User: The target is a CSN8/PSMD8/EIF3K domain-containing protein from Phaffomycetaceae.

Target sequence: MSTNTLVDRPSQRPDVIDEILTSLKRYDVSVIKDLEDYLFDQYENDYSDLNSNLALLKLYELSDETSVERQDSTLKILIKGLIQFTNSDFTLYLHLLPPYIFTTTNEYTTKIQGLVSLYELLISNKFDQFLAKNKELSLVDDHSVKLIEQTFLSNKNSKFIMSEAVSEEVSVTRLSKVVGQLLQN

Starting nanobody, numbered sequentially like the target: QVQLQESGGGLVQAGGSLRLSCAAAGRPLILYAIGWFRQAPGKEREFVGTMIWITGTTYYADSVKGRFIISRDNAKNTVYLQMNSLKPEDTAVYYCAAGHRSLSSRGRKIYWGQGTQVTVSS

A model of the two together, with the target as the first chain:
């Protein structure tokens, strides 16, 4: 077993989920329900598992599923990405969304667009505007907002202390183009 | 983790309307599918309807479809059951429930409210 798997694994990930993610089972649509159940556990226990959430979104893409279950999971995964807005989670999740998200206007795609607008405020260091916008949109629950605030405060302190650490420029530029198209710029 | 409290039950004449509320505390309803169930005396608890909170999608039992409407108030963390064109057979204790989206999945805990009595007189 590779030690890289242990570095990427949150301590709360059950062994059965780890077996899925480290094997060819992760490409098998039969595990969708297991990963959806695991997303619920991530919410109940206030943690995020990037690799599992990416695997679930990839399975939806491969199955071309358009179910209410896909919509429910996708919105929840994006909110997990907002809680970790200081890393690349949210933008990686957006990359796996189907094309109609960017070209269609309905109740679901409007919620996605709202979450993107909230994300843009967070990465622009505009937490007060994030709070005001979310009060208007009512997309992110109070508990998740508290977790986002904790991330915001930790990131602000980190930037102050770590001053000039070279940061890798994650594919923000490529995803900024996608986000601009989603928002109709 | 989530605590649910129903309110709004009571006595109503056949053909009348009543609105039930289900307020949640402890955890936000975004995590859950919210279901309404009812139990008449001597009968098993029966599904009435459900809502996936985050999408707003609803599904109803055939016996109430078109008469009952589930809605929500995002700011109040509250789900409603609007019951219209009530019939004596709608008489029951009504429960709200929250759980993973199927409300029956794999030994996952379902959180129940304490129930509110609805009585429809003929």
């Amino acid at each position: 077993m590779s030690t890289n798997t242990l570095v990427d694994r949150p301590s709360q990930r059950p062994d059965v989920i780890d077996e899925i993610l480290t094997s060819l089972k992760r490409y098998d649509v039969s595990v969708i329900k297991d990963l959806e159940d695991y997303l619920f556990d991530q919410y109940e226990n206030d943690y995020s598992d990037l690799n599992s959430n990416l695997a679930l979104l990839k399975l939806y893409e491969l199955s071309d599923e358009t179910s209410v279950e896909r919509q429910d999971s996708t919105l929840k995964i994006l909110i997990k990405g907002l809680i970790q807005f200081t890393n690349s989670d949210f933008t990686l999740y957006l990359h796996l969304l189907p094309p109609y998200i960017f070209t269609t206007t309905n109740e679901y795609t409007t919620k996605i667009q709202g979450l993107v607008s909230l994300y843009e405020l967070l990465i622009s260091n505009k937490f007060d505007q994030f709070l005001a916008k979310n009060k208007e949109l009512s997309l992110v629950d109070d508990h998740s907002v508290k977790l986002i605030e904790q991330t915001f405060l930790s990131n602000k302190n980190s930037k102050f202390i770590m001053s000039e650490a070279v940061s890798e420029e994650v594919s923000v530029t490529r995803l900024s183009k996608v986000v601009g198209q989603l928002l109709q710029n | 983790q989530v605590q649910l409290q129903e309110s709004g039950g009571g006595l109503v004449q056949a053909g009348g309307s009543l609105r039930l509320s289900c307020a949640a505390a402890g955890r936000p309803l975004i995590l859950y599918a919210i279901g309404w169930f009812r139990q008449a005396p001597g009968k098993e608890r029966e599904f009435v309807g459900t809502m996936i909170w985050i999408t707003g999608t609803t599904y109803y039992a055939d016996s109430v479809k078109g008469r009952f409407i589930i809605s929500r108030d995002n700011a109040k963390n509250t789900v409603y059951l609007q019951m219209n064109s009530l019939k004596p057979e709608d008489t029951a204790v009504y429960y709200c429930a929250a759980g993973h989206r199927s409300l029956s999945s794999r030994g996952r805990k379902i959180y129940w409210g304490q129930g509110t009595q609805v009585t429809v007189s003929s």

All structures and outcomes here are computed predictions, with no binding measurements behind them.

The first design makes R27T and Y32R in the binder's CDR1. Arg27 forms a salt bridge with target Asp46, hydrogen-bonds to His143 and the Tyr43 backbone, and touches Glu44. Tyr32 rests on target Phe40 and hydrogen-bonds to Glu44. Would this variant outcompete the starting design, our reference?

Advisor: No, it is predicted to lose, and no reliable pose emerges. Threonine is probably too short to replace arginine's links, but either mutation could be responsible.

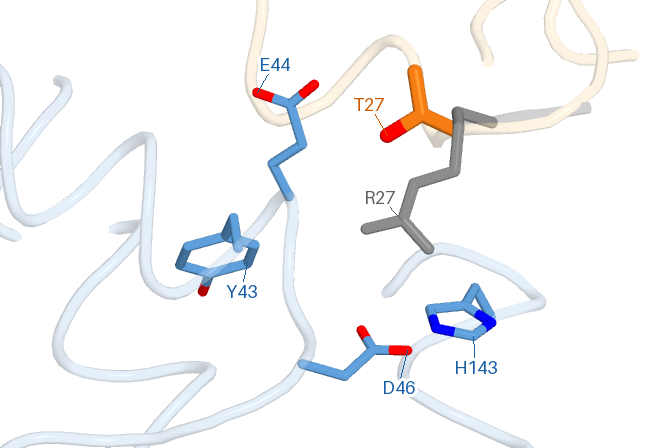
R27T near target Tyr43, Glu44, Asp46 and His143, with the old side chain gray, the new one orange and target residues blue. In every panel, a dashed line is a polar contact in that particular model; some don't hold up in repeat predictions, and the text doesn't count them.

User: Next come R27Y, L31F and H100Q. Besides Arg27, this replaces Leu31, which meets target Tyr43 and Lys76, and CDR3's His100, which hydrogen-bonds to target Asp37 and lies against Phe40. Is the nanobody predicted to bind better?

Advisor: No, predicted binding is worse, with no dependable placement. Losing the Arg27 salt bridge may contribute, though the three effects cannot be separated.

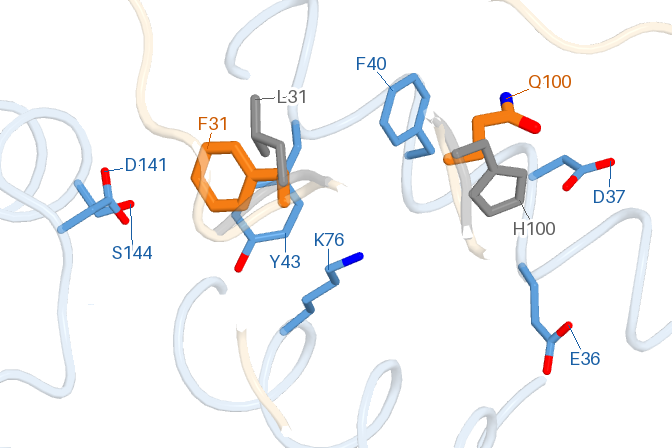
L31F and H100Q near target Asp37, Phe40, Tyr43 and Lys76.

User: Do P28T and T55V weaken predicted binding? Pro28 touches target Asp141 and His143. Thr55, in CDR2, sits against target Gln71 and Asp72, its backbone hydrogen-bonding to Lys111.

Advisor: No, they strengthen predicted binding greatly, and this becomes the reference. Thr28 only grazes target Asp141 and Asp142, while Val55 keeps the Gln71 and Asp72 contacts without the hydrogen bond. Binder Arg27 settles against target His143 and releases the Tyr43 backbone. These contacts don't explain so large a gain, and neither mutation can take sole credit.

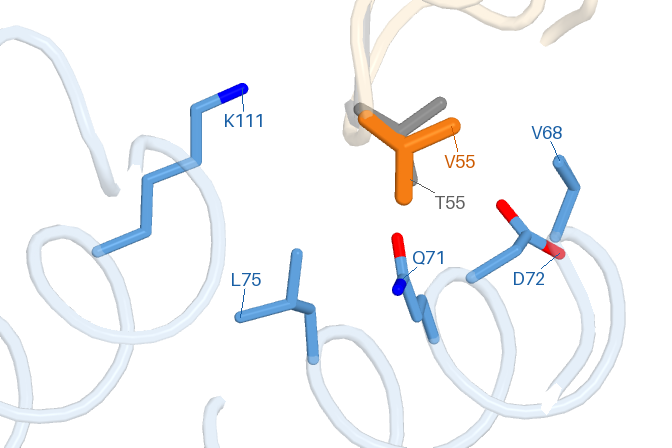
T55V near target Gln71, Asp72 and Lys111.

User: T28V changes that lightly engaged threonine, and Y32H replaces the tyrosine touching target Phe40 and Glu44. Is the prediction a stronger binder, a weaker one, or no change?

Advisor: A weaker binder, as modelled. Val28 has no lasting contact, and His32 keeps target Phe40 but misses Glu44. The lost tyrosine hydrogen bond is a plausible cause, although removing threonine's hydroxyl may matter too.

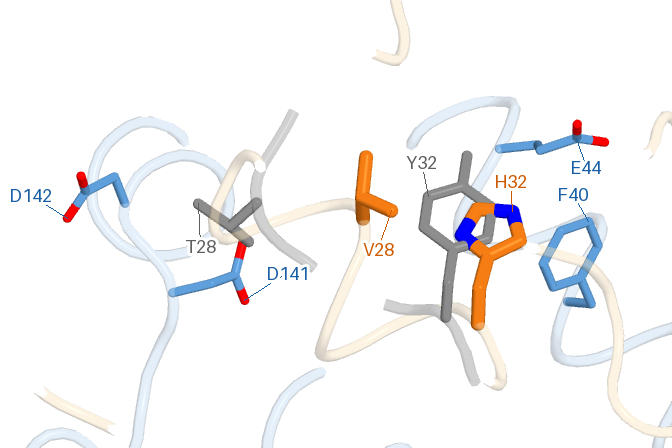
Y32H and T28V near target Phe40, Glu44, Asp141 and Asp142.

User: Is H100D alone harmful or helpful? It removes the histidine that contacts target Asp37 and Phe40.

Advisor: Neither, apparently: predicted binding is about the same, so the reference stays. Asp100 just brushes target Phe40, suggesting that the hydrogen bond to Asp37 is dispensable.

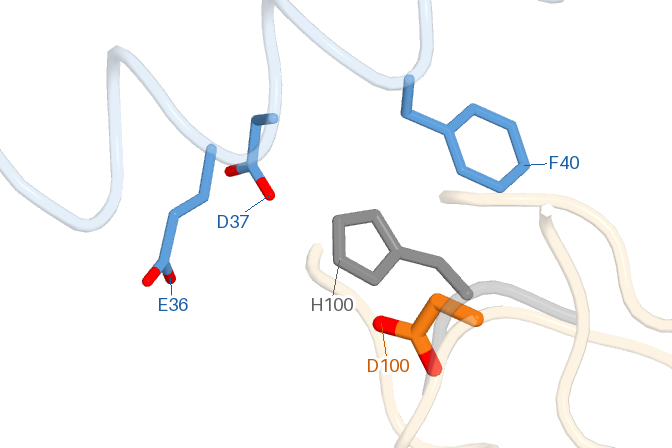
H100D near target Glu36, Asp37 and Phe40.

User: Would a design with R27M, Y32F and R106Y outcompete the reference? Arg27 engages target Asp46 and His143, Tyr32 engages Phe40 and Glu44, and CDR3's Arg106 now has no regular partner.

Advisor: No, it would be expected to lose badly. Met27 holds nothing consistently, and Phe32 retains target Phe40 but lacks the hydroxyl for Glu44. Tyr106 gains contact with target Lys33 and Asp37, which probably cannot make up for the missing polar links.

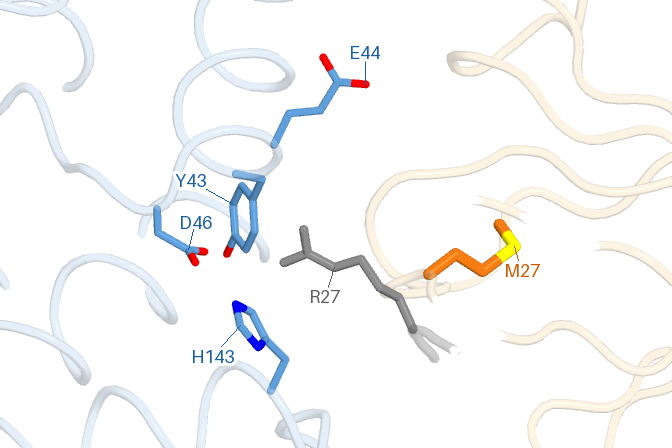
R27M near target Tyr43, Glu44, Asp46 and His143.

User: Is modelled binding better with V55Y, H100M and R101Y? Val55 touches target Gln71 and Asp72, and His100 touches Asp37 and Phe40. Arg101 in CDR3 forms salt bridges with target Glu36 and Asp72 and leans on Glu69.

Advisor: No, it is predicted to be far worse, and the pose is uncertain. Removing a positive charge from among those acidic residues is a likely cost, though the other mutations may add to it.

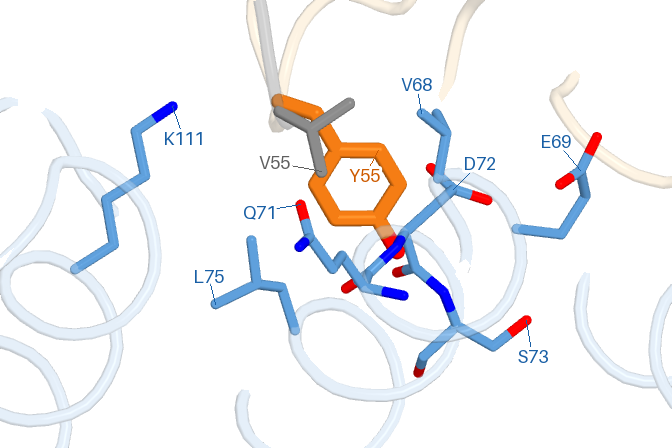
V55Y laid onto the earlier design's pose, near target Gln71, Asp72 and Leu75.

User: Is R27Y by itself expected to weaken binding? The arginine pairs with target Asp46 and lies against His143.

Advisor: Yes, it does in the prediction. Tyr27 still meets target His143, but the Asp46 salt bridge is gone, and a new one from binder Arg108 to target Glu44 doesn't compensate. This suggests that position 27 needs charge as well as bulk.

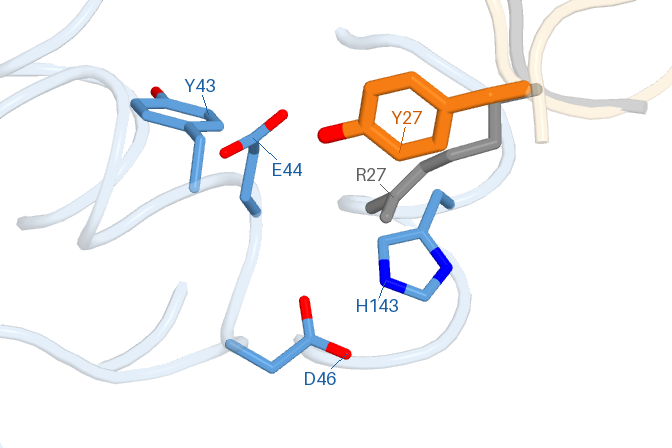
R27Y near target Tyr43, Glu44, Asp46 and His143.

User: R101I and R108W replace two CDR3 arginines. Arg101 bridges target Glu36 and Asp72. Arg108 pairs with target Asp41, hydrogen-bonds to the Asp37 backbone and rests on Phe40. Is computed binding stronger, weaker or unchanged?

Advisor: Much weaker, by prediction. Ile101 touches target Glu69 and Asp72, and Trp108 contacts Phe40 and hydrogen-bonds to Asp37. Both still reach the surface, but their salt bridges vanish, so this acidic face seems to value charge over hydrophobic packing.

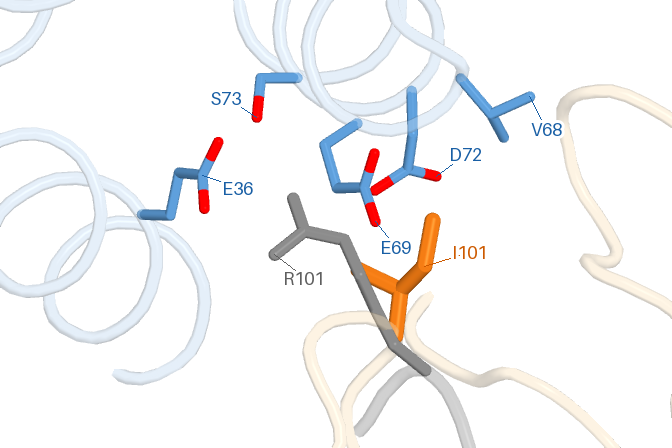
R101I near target Glu36, Glu69, Asp72 and Ser73.

User: Are I30K, H100Y and R108Y harmful or helpful? Ile30 touches target Asp141, while His100 and Arg108 both contact Asp37 and Phe40, with Arg108 also pairing with Asp41.

Advisor: Very harmful, apparently, and the model finds no convincing pose. Two tyrosines might crowd the same patch while giving up the Asp41 salt bridge, but the blame can't be assigned.

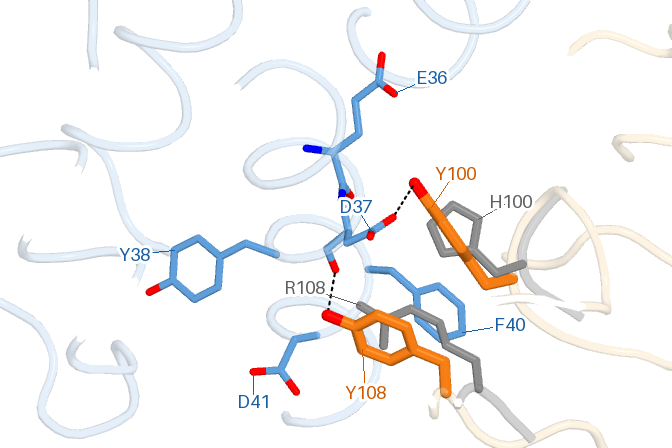
H100Y and R108Y near target Asp37, Phe40 and Asp41.

User: Would L31V, I54D and Y111L together beat the reference? Leu31 rests on target Tyr43. CDR2's Ile54 lies against target Leu75 and Lys76, with a backbone hydrogen bond to Lys111. The binder's own Tyr111, in CDR3, skims target Glu44.

Advisor: No, this design is predicted to lose heavily. Asp54 forms a salt bridge with target Lys76 but sits close to the like-charged Asp72. Val31 makes a backbone hydrogen bond to Lys76 without packing against Tyr43, and Leu111 has no stable contact. The pose shifts, separating binder Ile30 and Ile52 from target Asp141 and Asp72. An acid may suit position 54 poorly, though it isn't tested alone.

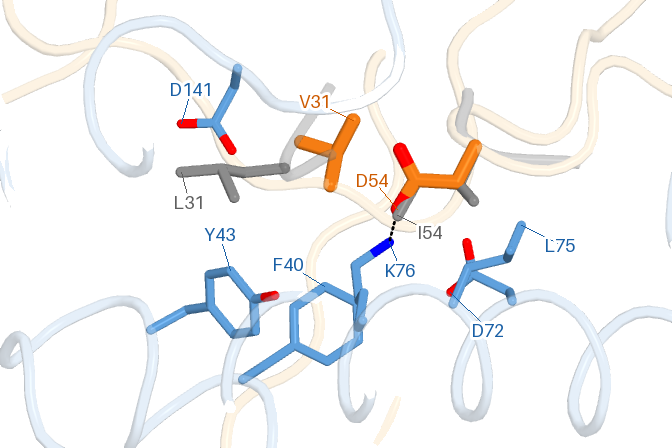
I54D and L31V near target Tyr43, Asp72, Leu75 and Lys76.

User: Is the nanobody predicted to bind better with Y32P, I54F and G56S? Tyr32 contacts target Phe40 and Glu44, Ile54 contacts Leu75 and Lys76, and Gly56 has only slight contact with target Lys111.

Advisor: No, far worse in the prediction, with no trustworthy pose. Proline offers neither tyrosine's aromatic ring nor its hydroxyl, which could be enough, but the CDR2 mutations may also interfere.

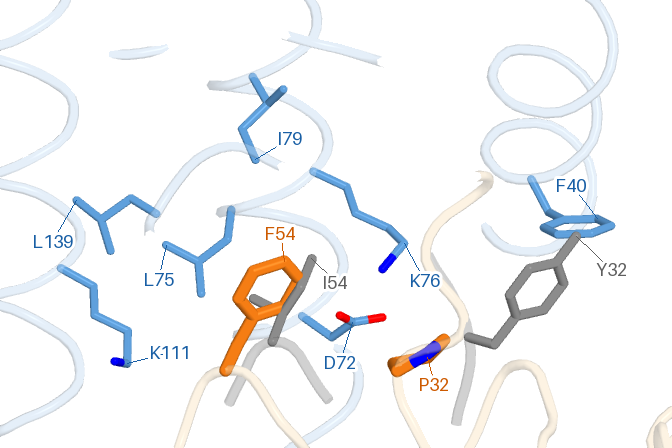
I54F and Y32P near target Phe40, Leu75, Lys76 and Ile79.

User: Do T28K and G56R weaken modelled binding? Thr28 grazes target Asp141 and Asp142, and Gly56 grazes Lys111.

Advisor: Yes, predicted binding falls sharply and the placement becomes unreliable. Arg56 might repel target Lys111, or the loop may need glycine's flexibility. Either way, adding positive charge is no general recipe for this acidic surface.

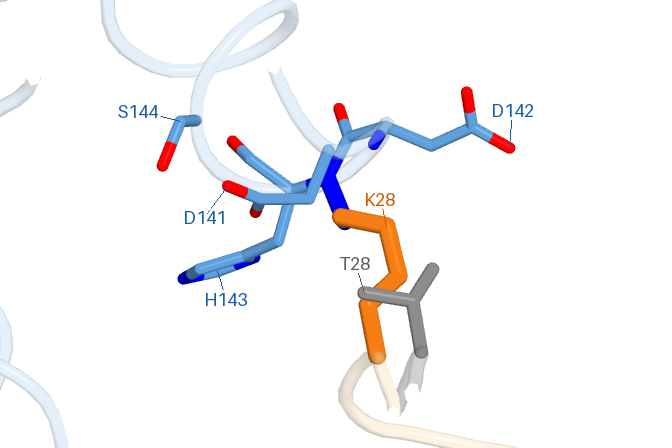
T28K near target Asp141, Asp142, His143 and Ser144.

User: I54L reshapes the side chain lying against target Leu75 and Lys76. Does the prediction class it as stronger, weaker or no change?

Advisor: Stronger, as computed, and it becomes the reference. Leu54 keeps both contacts and the backbone hydrogen bond to target Lys111. Elsewhere, binder Arg27 gains a hydrogen bond to the target's Tyr43 backbone, and binder Tyr111 gains one to Glu44. Leucine branches farther from the backbone than isoleucine, which may let the nanobody seat better.

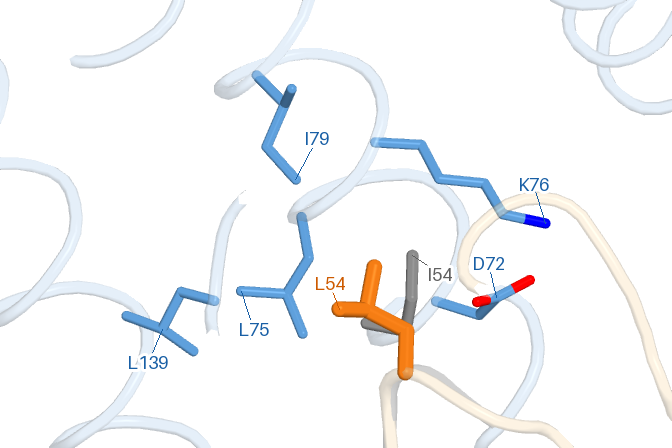
I54L near target Asp72, Leu75, Lys76 and Ile79.

User: Are L31P, H100D and G107A harmful or helpful? Leu31 touches target Tyr43 and hydrogen-bonds through its backbone to Lys76. His100 contacts target Asp37 and Phe40, and CDR3's Gly107 has no steady partner.

Advisor: Helpful, according to the prediction, and all three carry into the new reference. Pro31 keeps leucine's contacts and adds target Phe40. Asp100 rests on Phe40 despite the nearby negative Asp37, and Ala107 stays unengaged. Binder Ile30 now reaches target Tyr43, and binder Arg108 trades its Phe40 contact for a salt bridge with Asp37. Since H100D was neutral earlier, loop stiffening by proline or alanine is a plausible, unproven explanation.

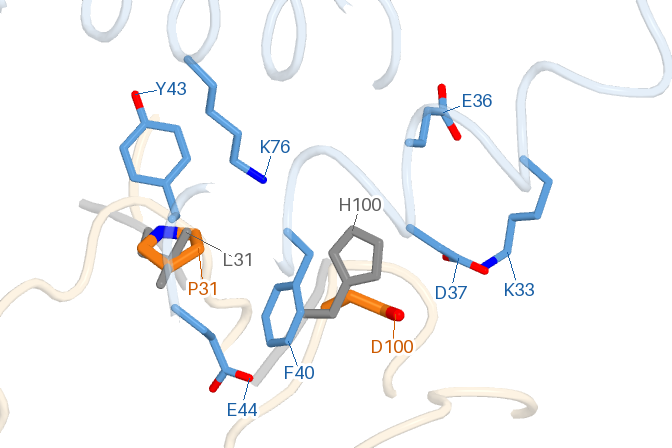
L31P and H100D near target Asp37, Phe40, Tyr43 and Lys76.

User: D100G removes that aspartate beside target Asp37 and Phe40. Would it outcompete the reference?

Advisor: No, it is expected to lose by a wide margin. Gly100 hardly reaches target Phe40. Binder Arg108 loses its salt bridge to target Asp41, and binder Lys109 loses those to Asp41 and Glu44. Histidine and aspartate are both tolerated here, so a side chain may be needed to hold CDR3 in shape, even at the price of some repulsion.

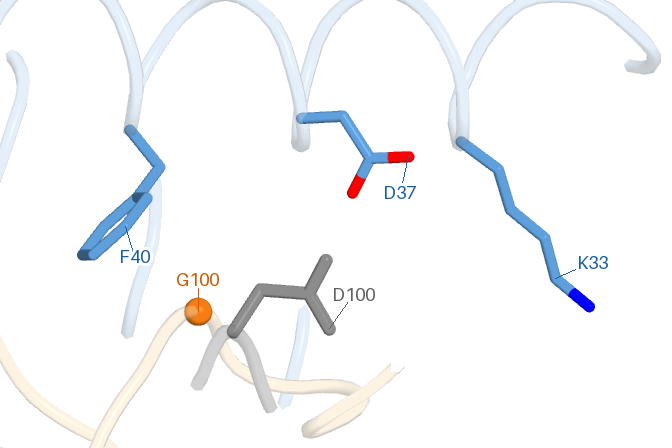
D100G near target Lys33, Asp37 and Phe40.

User: Is computed binding better with R101L? Arg101 bridges target Glu36 and Asp72, hydrogen-bonds to Ser73 and touches Glu69, but also lies near the positive Lys76.

Advisor: No, predicted binding is far worse, with no settled pose. Leucine can form neither the salt bridges nor the hydrogen bond, which probably outweigh any repulsion from Lys76. That fits the earlier designs with tyrosine or isoleucine here.

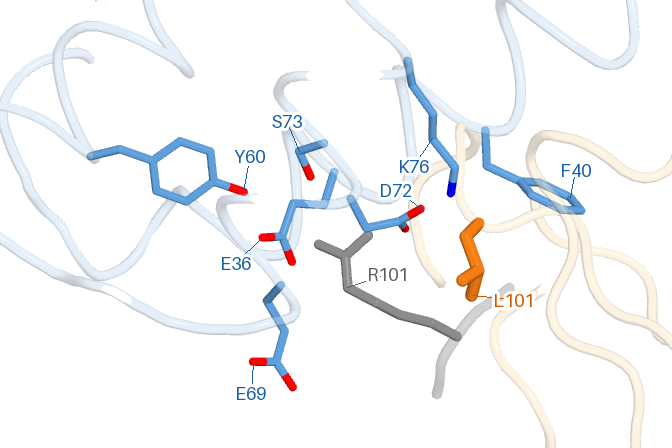
R101L laid onto the earlier design's pose, near target Glu36, Glu69, Asp72 and Ser73.

User: Is G99E expected to weaken binding? This CDR3 glycine makes only glancing contact with target Phe40.

Advisor: Yes, severely in the model, which cannot place the nanobody with confidence. Glutamate may be too large for the space beside Phe40, and it brings negative charge toward an acidic surface.

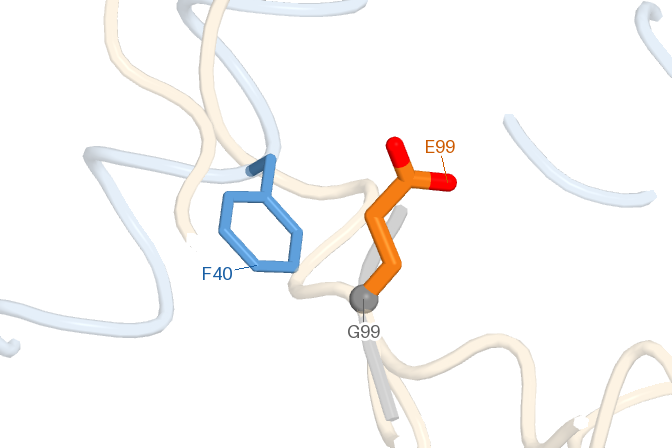
G99E laid onto the earlier design's pose, near target Phe40.

User: Which design is best overall?

Advisor: The one carrying P28T, L31P, I54L, T55V, H100D and G107A. It is predicted to bind far better than the start, with a confidently modelled interface.

Final sequence: QVQLQESGGGLVQAGGSLRLSCAAAGRTLIPYAIGWFRQAPGKEREFVGTMIWLVGTTYYADSVKGRFIISRDNAKNTVYLQMNSLKPEDTAVYYCAAGDRSLSSRARKIYWGQGTQVTVSS

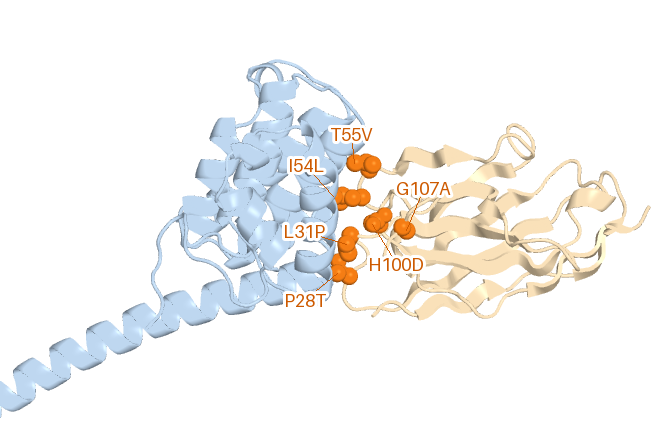
The final complex, with the target pale blue, the binder pale orange and side chains that differ from the start as orange spheres.

User: What does this target want from a binder?

Advisor: The predictions favor well-placed positive charges around a snug hydrophobic contact. Binder Arg101 pairs with target Glu36 and Asp72, and Arg27 with Asp46, and single mutations support both. Binder Arg108 and Lys109 cover target Asp37, Asp41 and Glu44, though neither is tested alone.

Against target Phe40 and Tyr43, the favored design places Ile30, Pro31 and Tyr32, whose hydroxyl also reaches Glu44. In CDR2, the predictions prefer leucine at 54 against target Leu75 and Lys76. Val55 beside target Asp72 and Thr28 beside Asp141 are favored as a pair. Position 100 accepts histidine or aspartate.

The predictions argue against replacing the salt-bridging arginines with neutral side chains, trimming position 100 to glycine, or putting glutamate at 99. Less certainly, because those mutations come in groups, they also discourage changing Tyr32 or Gly56, or placing an acid at 54.